# Side-chain chemistry of a minibinder against endonuclease NucS 1

The binding site on endonuclease NucS 1 from *Halobacterium salinarum* poses a mixed chemical problem. Its strands expose hydrophobic side chains among serines and threonines, while nearby loops and helices present arginines, lysines and backbone polar groups. A binder must cover the nonpolar surface without depriving the polar groups of partners.

The target sequence is: MPRTLTDPTADRAAAFATDAAADGLTVSLIGSCVATLTGRSQRDLAAGVRTLLWKPDDTVVVHGASGRDPDAWASGGPVTVDAADGLTVACDGGHTAGALRVRFDAVHTATAFDAAGADATTVSGTEAALKDRVLDTPDLVEPGFQPLATERDTPAGPIDIYGRDADGTVTAVELKNVRAGPAAASQLQRYVAALRRTLHADATVRGILVAPAVTAKTRRLLADRGLTFSPVSPPGSRDR

The starting design, a three-helix minibinder of 76 residues, is: DEPLTDEELEEDLRAIFEEMLQLHIALANAEGGSEEAKEIMSMLGELAENMYDDIEDATEDQMKMFKELHEEVFSQ

This is the structural model for those sequences.
């Protein structure tokens, strides 16, 4: 049975995480934090809302926030938890070349759970698998969609799938294998703009975001920009 | 930059938290450093960014709903 705290003090969060880890549980912390990776190179992650995962094997993983979050992780412990000045979780990577230090100025939620249970769902759907599915069955994008190229270069970057709709309209497709946020809509808009600049002044260019789902803000952005959402799940993913 | 309605935010956040829970369970079962683990971490990062975007302009009442939904989903 999962344990949870909401909006804990640093002292309560530290005790919670330490007790749960001692019991062999996986710990997840969501909150506002900074992070530092140290060792042979110095890398700082700016303040933002992040999710920290502490696994029973003393692997610590931090999932990034918008635009400022590279993947950061360390393993091989030990992991230390300190509440003296906010909540600090530190993992010395064992190789002296990298140690991860995460300092939360606020923990919004803390969760501890046993992930070795039978209820685990293995994720098998990748973005590559979604692309293959769409290329095998283009009608999933939209009836009559005709893929012409993948990874087509533009000044805005490579388009996942370039093609034409049933009416022959040049169409850029952006793929996401999870619920898509506003960044995906913005990237798709940049592809559409780049393609329009290379065509006739009167040319119509469409953009289609292919993902299992979109957030409400993404739906609004797509509508405001005249872009289309097409719900498609990667193979083997759970439907939403 | 129009704030989300309570219904829009609840729908998004519940789905995000349910997806995050399943991905956390999958990550805990994945071998560290594997391609599966890297893909799951990327998916969690994107969902966290979506969560942040959804609550960026949230009202005090909507932040209370955020906390209640998280507790509901992760207490299963």
């Amino acid at each position: 049975m999962p344990r949870t705290l909401t909006d804990p003090t640093a002292d309560r969060a530290a005790a919670f995480a330490t007790d749960a880890a001692a019991d062999g549980l996986t710990v997840s912390l969501i909150g506002s934090c900074v992070a530092t990776l140290t060792g042979r190179s110095q890398r700082d992650l700016a303040a933002g809302v992040r999710t920290l995962l502490w696994k029973p094997d003393d692997t610590v993983v931090v999932h990034g926030a918008s635009g400022r979050d590279p993947d950061a992780w360390a393993s091989g412990g030990p992991v230390t938890v300190d509440a003296a000045d906010g909540l600090t979780v530190a993992c010395d990577g064992g190789h002296t070349a990298g140690a991860l230090r995460v300092r939360f100025d606020a923990v919004h939620t803390a969760t501890a759970f046993d992930a070795a249970g039978a209820d685990a769902t293995t994720v098998s759907g990748t973005e590559a698998a979604l692309k293959d599915r769409v290329l095998d069955t283009p009608d999933l994008v939209e009836p009559g969609f005709q893929p012409l190229a993948t990874e087509r270069d533009t000044p805005a970057g490579p388009i996942d799938i370039y093609g034409r709709d049933a009416d022959g309209t040049v169409t850029a497709v952006e793929l996401k294998n999870v619920r898509a946020g506003p960044a995906a809509a913005s990237q798709l808009q940049r592809y559409v703009a780049a393609l329009r600049r290379t065509l006739h002044a009167d040319a119509t260019v469409r953009g289609i975001l292919v993902a299992p789902a979109v957030t409400a803000k993404t739906r609004r952005l797509l509508a405001d920009r005249g872009l289309t959402f097409s719900p498609v799940s990667p193979p083997g993913s759970r439907d939403r | 930059d129009e704030p989300l309605t309570d219904e829009e935010l609840e729908e998004d956040l519940r789905a995000i938290f349910e997806e995050m829970l399943q991905l956390h369970i999958a990550l805990a079962n994945a071998e560290g450093g594997s391609e599966e683990a890297k893909e799951i971490m990327s998916m969690l990062g994107e969902l966290a960014e979506n969560m942040y975007d959804d609550i960026e302009d949230a009202t005090e009442d909507q932040m209370k709903m955020f906390k209640e939904l998280h507790e509901e989903v992760f207490s299963q």

All structures and binding effects described here are computed predictions, not experimental measurements. Each mutant is compared with the template, the best design so far, which is initially the starting design. Mutations always refer to the binder.

## Y52->F

Y52, in helix 2, rests against target V49. Removing its hydroxyl leaves computed binding about the same, and the template is retained. The phenylalanine also reaches target R50, T51, G64 and A65, but this wider contact brings no evident benefit here.

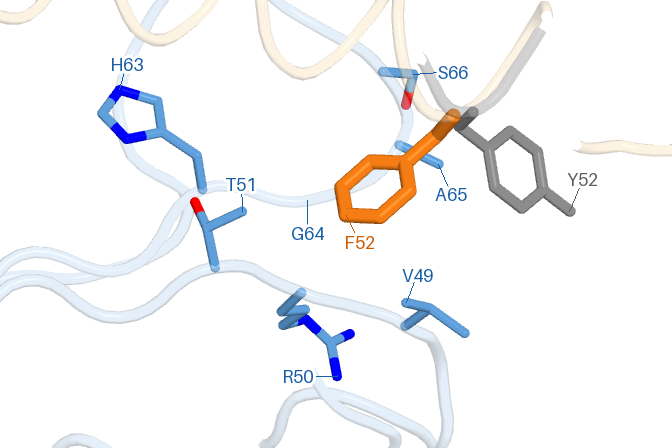
Y52->F near target V49, R50, G64 and A65, with the old side chain in gray, the new one in orange and target residues in blue. Only one of the repeated predictions is pictured each time, with dashes for its possible hydrogen bonds; the text counts only contacts that most of the models share.

## H24->Y and E46->D

H24 in helix 1 touches target S28 and F113, while E46 in helix 2 meets target V178 and forms a salt bridge with K176. Computed binding hardly moves, so neither mutation is kept. The tyrosine adds a hydrogen bond to target S28 and contact with L53, and the aspartate preserves the salt bridge. Contacts lost by binder M41 and Y52 may offset the gains.

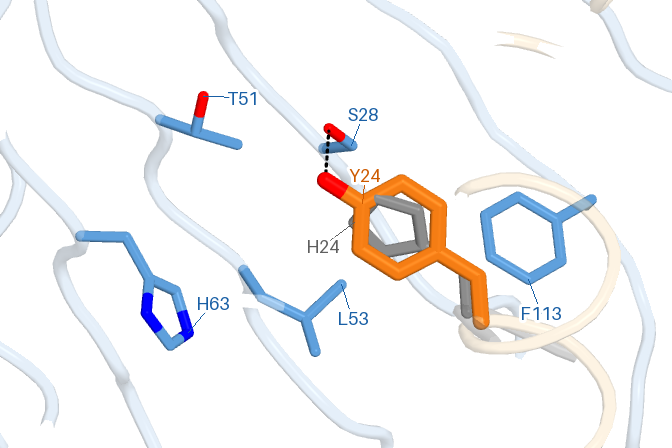
H24->Y beside target S28, L53 and F113.

## L27->P and E46->M

L27 in helix 1 lies against target L53 and hydrogen-bonds through its backbone to K55; binder E46 pairs with target K176. This mutant shows little change in computed binding and is set aside. The pose shifts, the proline only grazes target K55, and the methionine keeps V178 but cannot form the salt bridge. New contacts with target T122 and A118 may compensate.

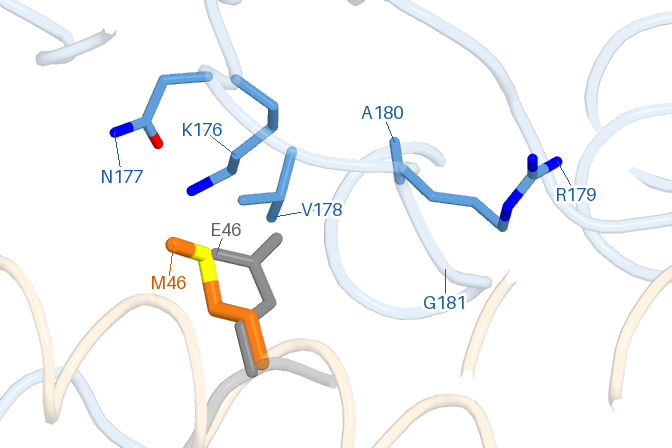
E46->M near target K176, N177 and V178.

## G32->S

The loop residue G32 has no persistent contact with the target. With serine there, computed binding stays level and the template stands. A hydrogen bond forms to target K55, but it may merely replace one made with water.

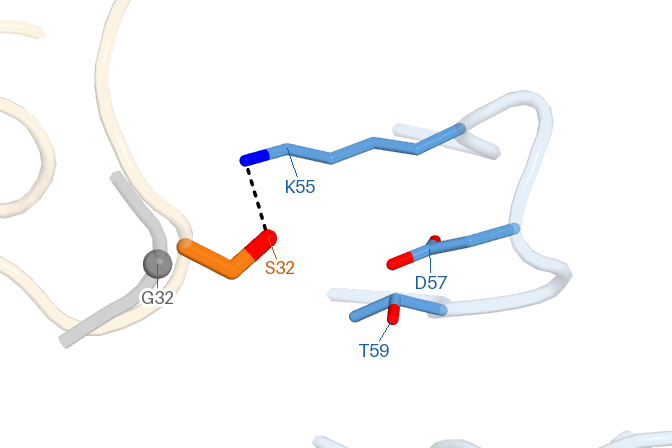
G32->S near target K55, D57 and T59.

## N29->W and E39->S

N29 in helix 1 hydrogen-bonds to the backbone of target A115, and E39 in helix 2 touches target T126 and hydrogen-bonds to N177. Computed binding is essentially unchanged, and the pair is dropped. Tryptophan keeps the backbone bond and spreads over target A115, A116 and A120, whereas serine scarcely reaches the glutamate's partners. Gain and loss may cancel.

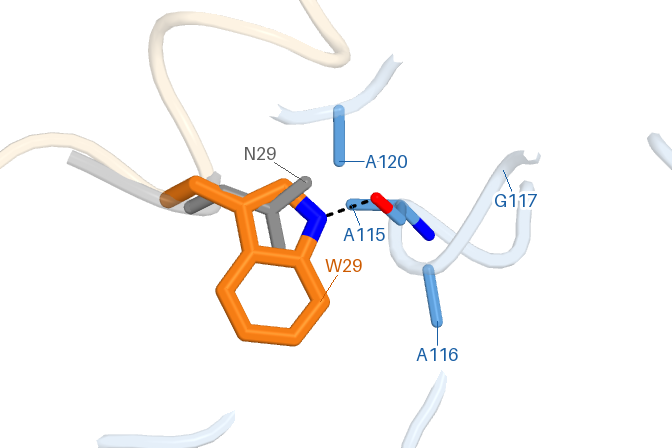
N29->W alongside target A115, A116 and A120.

## D12->N and F74->I

D12 in helix 1 sits against target T215 and A216, hydrogen-bonding to the latter's backbone, while F74 in helix 3 covers target T111. Computed binding goes down sharply, and both mutations are discarded. Asparagine keeps the hydrogen bond but lacks the charge, and isoleucine contacts target P2 and T4 instead of T111. A carboxylate may better suit the start of the target helix at A216, or the aromatic ring may be missed; the two effects cannot be separated.

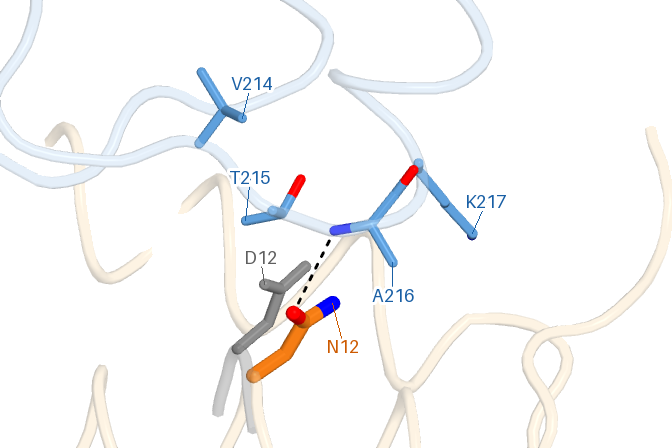
D12->N near target T215, A216 and K217.

## L4->F and H70->Y

L4, in the N-terminal loop, touches target K217, and H70 in helix 3 touches target T109. Together the mutations send computed binding far down, so the template is unchanged. Yet phenylalanine adds target A216, and tyrosine adds target T4 and T6, with hydrogen bonds to T111 and the A110 backbone. Binder E8, N50 and D53 meanwhile lose contacts, suggesting that one or both larger rings disturb the surrounding fit.

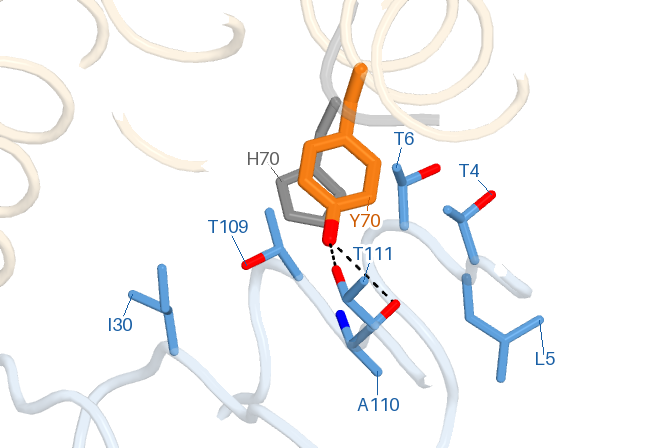
H70->Y among target T4, T6, T109, A110 and T111.

## H24->M

This mutant changes only H24, the neighbor of target S28 and F113. Computed binding goes up, and the mutant becomes the template. Methionine touches the same residues, while binder Y52 gains contact with target I30 and H108. A flexible, nonpolar chain plausibly suits this largely hydrophobic strand surface better than a ring bearing polar groups, whether histidine or the earlier tyrosine.

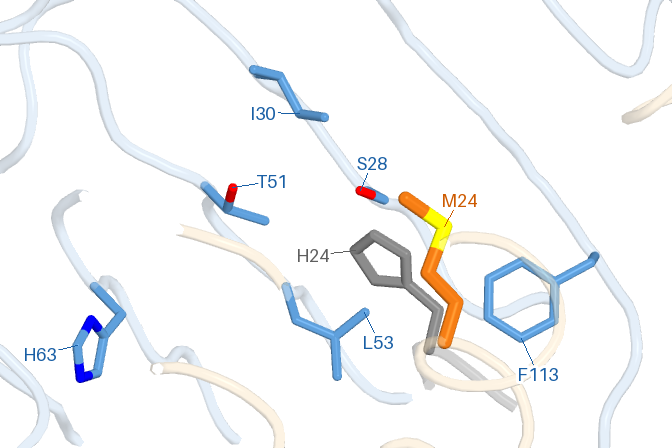
H24->M beside target S28, I30, L53 and F113.

## E18->Q, M43->Q, Y52->F and E71->A

E18 in helix 1 has no stable partner, and E71 in helix 3 only brushes target T4. In helix 2, M43 contacts target N177 and V178, and Y52 contacts target I30, V49 and H108. With all four mutations computed binding goes up, and all enter the template.

Q18 remains unengaged, A71 settles against target T4, and Q43 hydrogen-bonds to the backbone of target S124 while retaining V178. Binder F52 lies among target I30, V49, R50, G64 and A65. Better burial of this ring may contribute, although this mutant alone cannot assign credit.

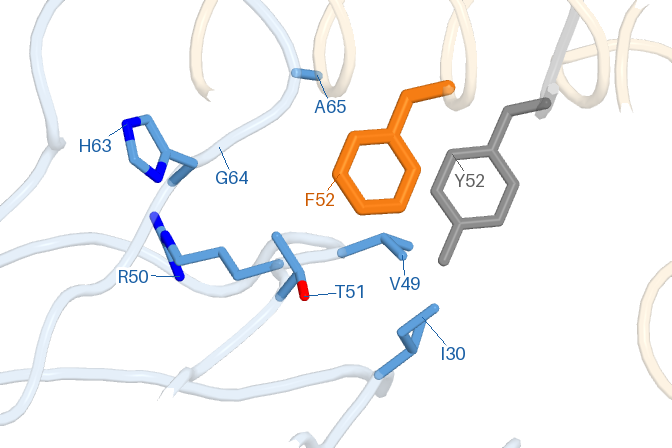
Y52->F among target I30, V49, R50, G64 and A65.

## E49->Q

E49 in helix 2 lies along target A65 and S66. Neutralizing it makes no appreciable difference to computed binding, so glutamate stays. Glutamine contacts target S66 and hydrogen-bonds to the G67 backbone, suggesting that this loop accepts a polar neighbor with or without a charge.

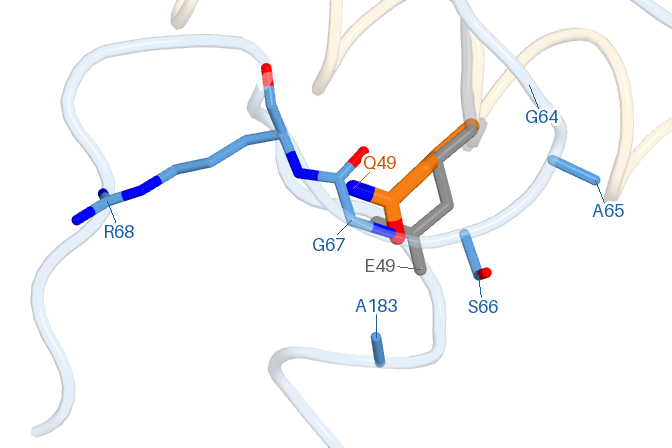
E49->Q along target A65, S66 and G67.

## P3->Q and E49->W

P3, in the N-terminal loop, makes marginal contact with target R220, and binder E49 borders target A65 and S66. Computed binding goes down by a wide margin, and neither mutation is adopted. Q3 remains peripheral, while tryptophan lies against target V49 and A65. The pose shifts, separating binder L21 from target F113 and binder M24 from target L53. The bulky indole is a plausible cause, though loss of the rigid proline may also matter.

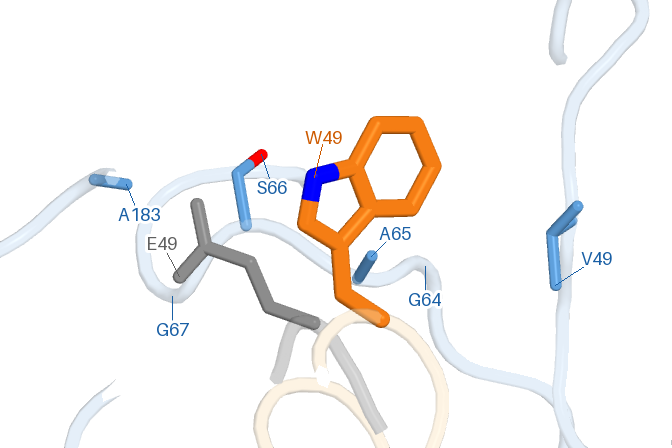
E49->W near target V49, A65 and S66.

## F52->Y

This mutation restores the hydroxyl to F52, which contacts target I30, V49, R50, G64 and A65. Computed binding goes down, and the template keeps phenylalanine. In a shifted pose, tyrosine hydrogen-bonds to target H108 but retains only V49 of the former partners. The hydroxyl seems to draw the ring from a position that is advantageous in this template, though it was not in the starting design.

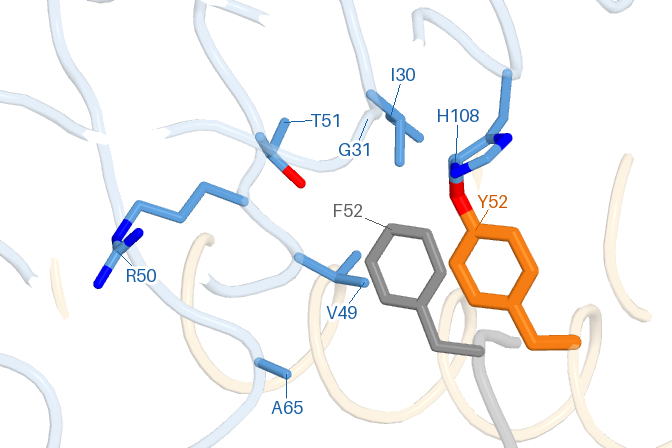
F52->Y near target I30, V49 and H108.

## Q22->P and E46->D

Q22 in helix 1 just reaches target T121, while binder E46 touches target V178 and forms salt bridges with R68 and K176. Computed binding goes up slightly, making this the new template. Proline has no lasting target contact, aspartate preserves the salt bridges, and binder E19 and A30 regain contacts with target R179 and K55, respectively. A small adjustment of helix 1 may be responsible, but neither mutation is tested alone.

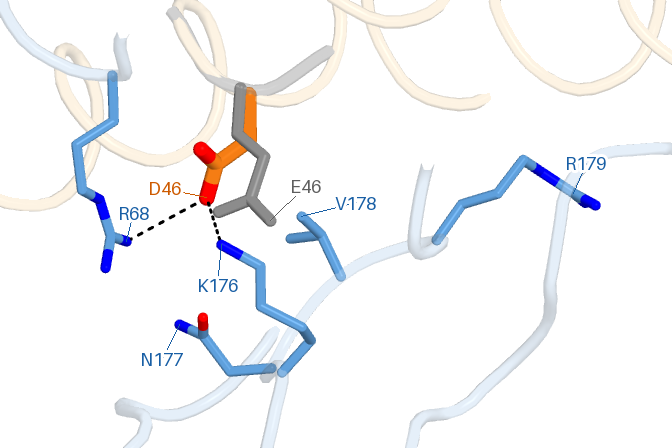
E46->D near target R68, K176 and V178.

## L4->W

L4 now rests on target A216 and K217. When tryptophan replaces it, computed binding goes down, so leucine is retained. The indole has the same partners, and the contacts do not explain the loss. Taken with the earlier mutant containing L4->F, the result suggests that aromatic bulk fits poorly here.

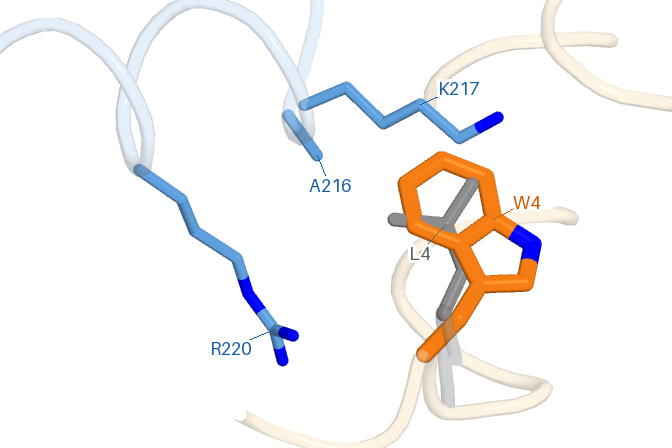
L4->W beside target A216, K217 and R220.

## F52->Y

Tyrosine is now placed in the current template, where F52 still meets target I30, V49, R50, G64 and A65. Computed binding again goes down, and phenylalanine stays. The ring keeps target I30 and V49 and gains H108, but leaves R50, G64 and A65. Both reversions share that loss, making it a likely contributor in these later templates.

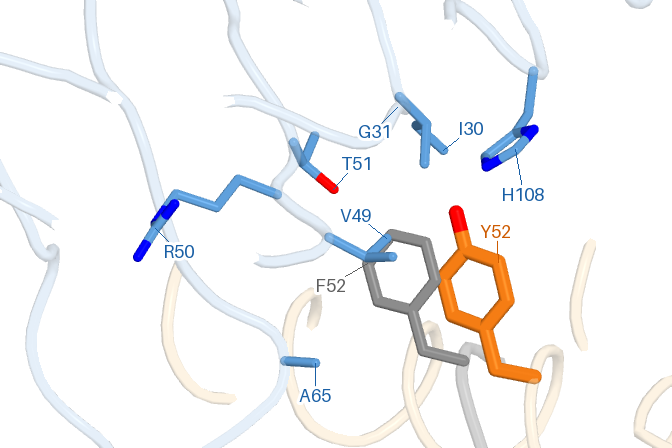
F52->Y with target I30, V49, R50, A65 and H108.

## Q43->M

Q43 touches target V178 and hydrogen-bonds to the backbone of S124. Computed binding holds steady on the return to methionine, and the template keeps glutamine. Methionine contacts target V123 and V178, apparently an even trade of a hydrogen bond for nonpolar contact.

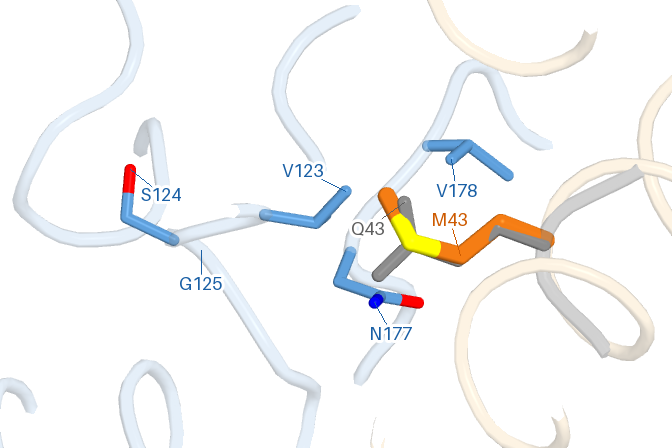
Q43->M near target V123, S124 and V178.

## The final design

The best design carries E18->Q, Q22->P, H24->M, M43->Q, E46->D, Y52->F and E71->A. Relative to the start, computed binding goes up greatly, and the interface is predicted with confidence.

Its sequence is: DEPLTDEELEEDLRAIFQEMLPLMIALANAEGGSEEAKEIMSQLGDLAENMFDDIEDATEDQMKMFKELHAEVFSQ

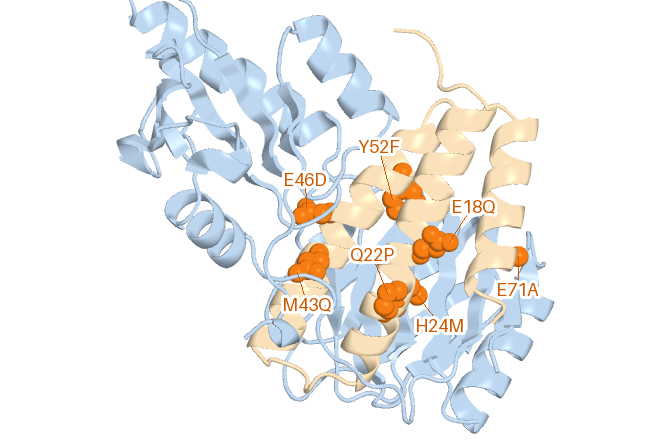
The final complex, with the target in pale blue, the binder in pale orange and side chains that differ from the start as orange spheres.

## What the target wants from a binder

Against the target's strands, the predictions favor nonpolar side chains. The clearest cases are methionine at binder position 24, against target L53 and F113, and phenylalanine at position 52, beside target I30 and V49. Phenylalanine's advantage over tyrosine emerges only with other mutations present.

Around this core, the modelled interface pairs binder acids with target bases: E8 with R220, E19 with R179, D46 with R68 and K176, and D53 with K217. Not every pair need be essential, since methionine at position 46 is tolerated alongside L27->P. Binder position 43 accepts glutamine or methionine, and position 49 glutamate or glutamine.

The predictions also favor keeping leucine at binder position 4 over an aromatic residue. On the less specific evidence of paired mutations, they favor retaining binder P3, D12, H70 and F74 and avoiding tryptophan at position 49. An added hydrogen bond or a larger side chain is not in itself a predicted gain, particularly when it displaces contacts elsewhere.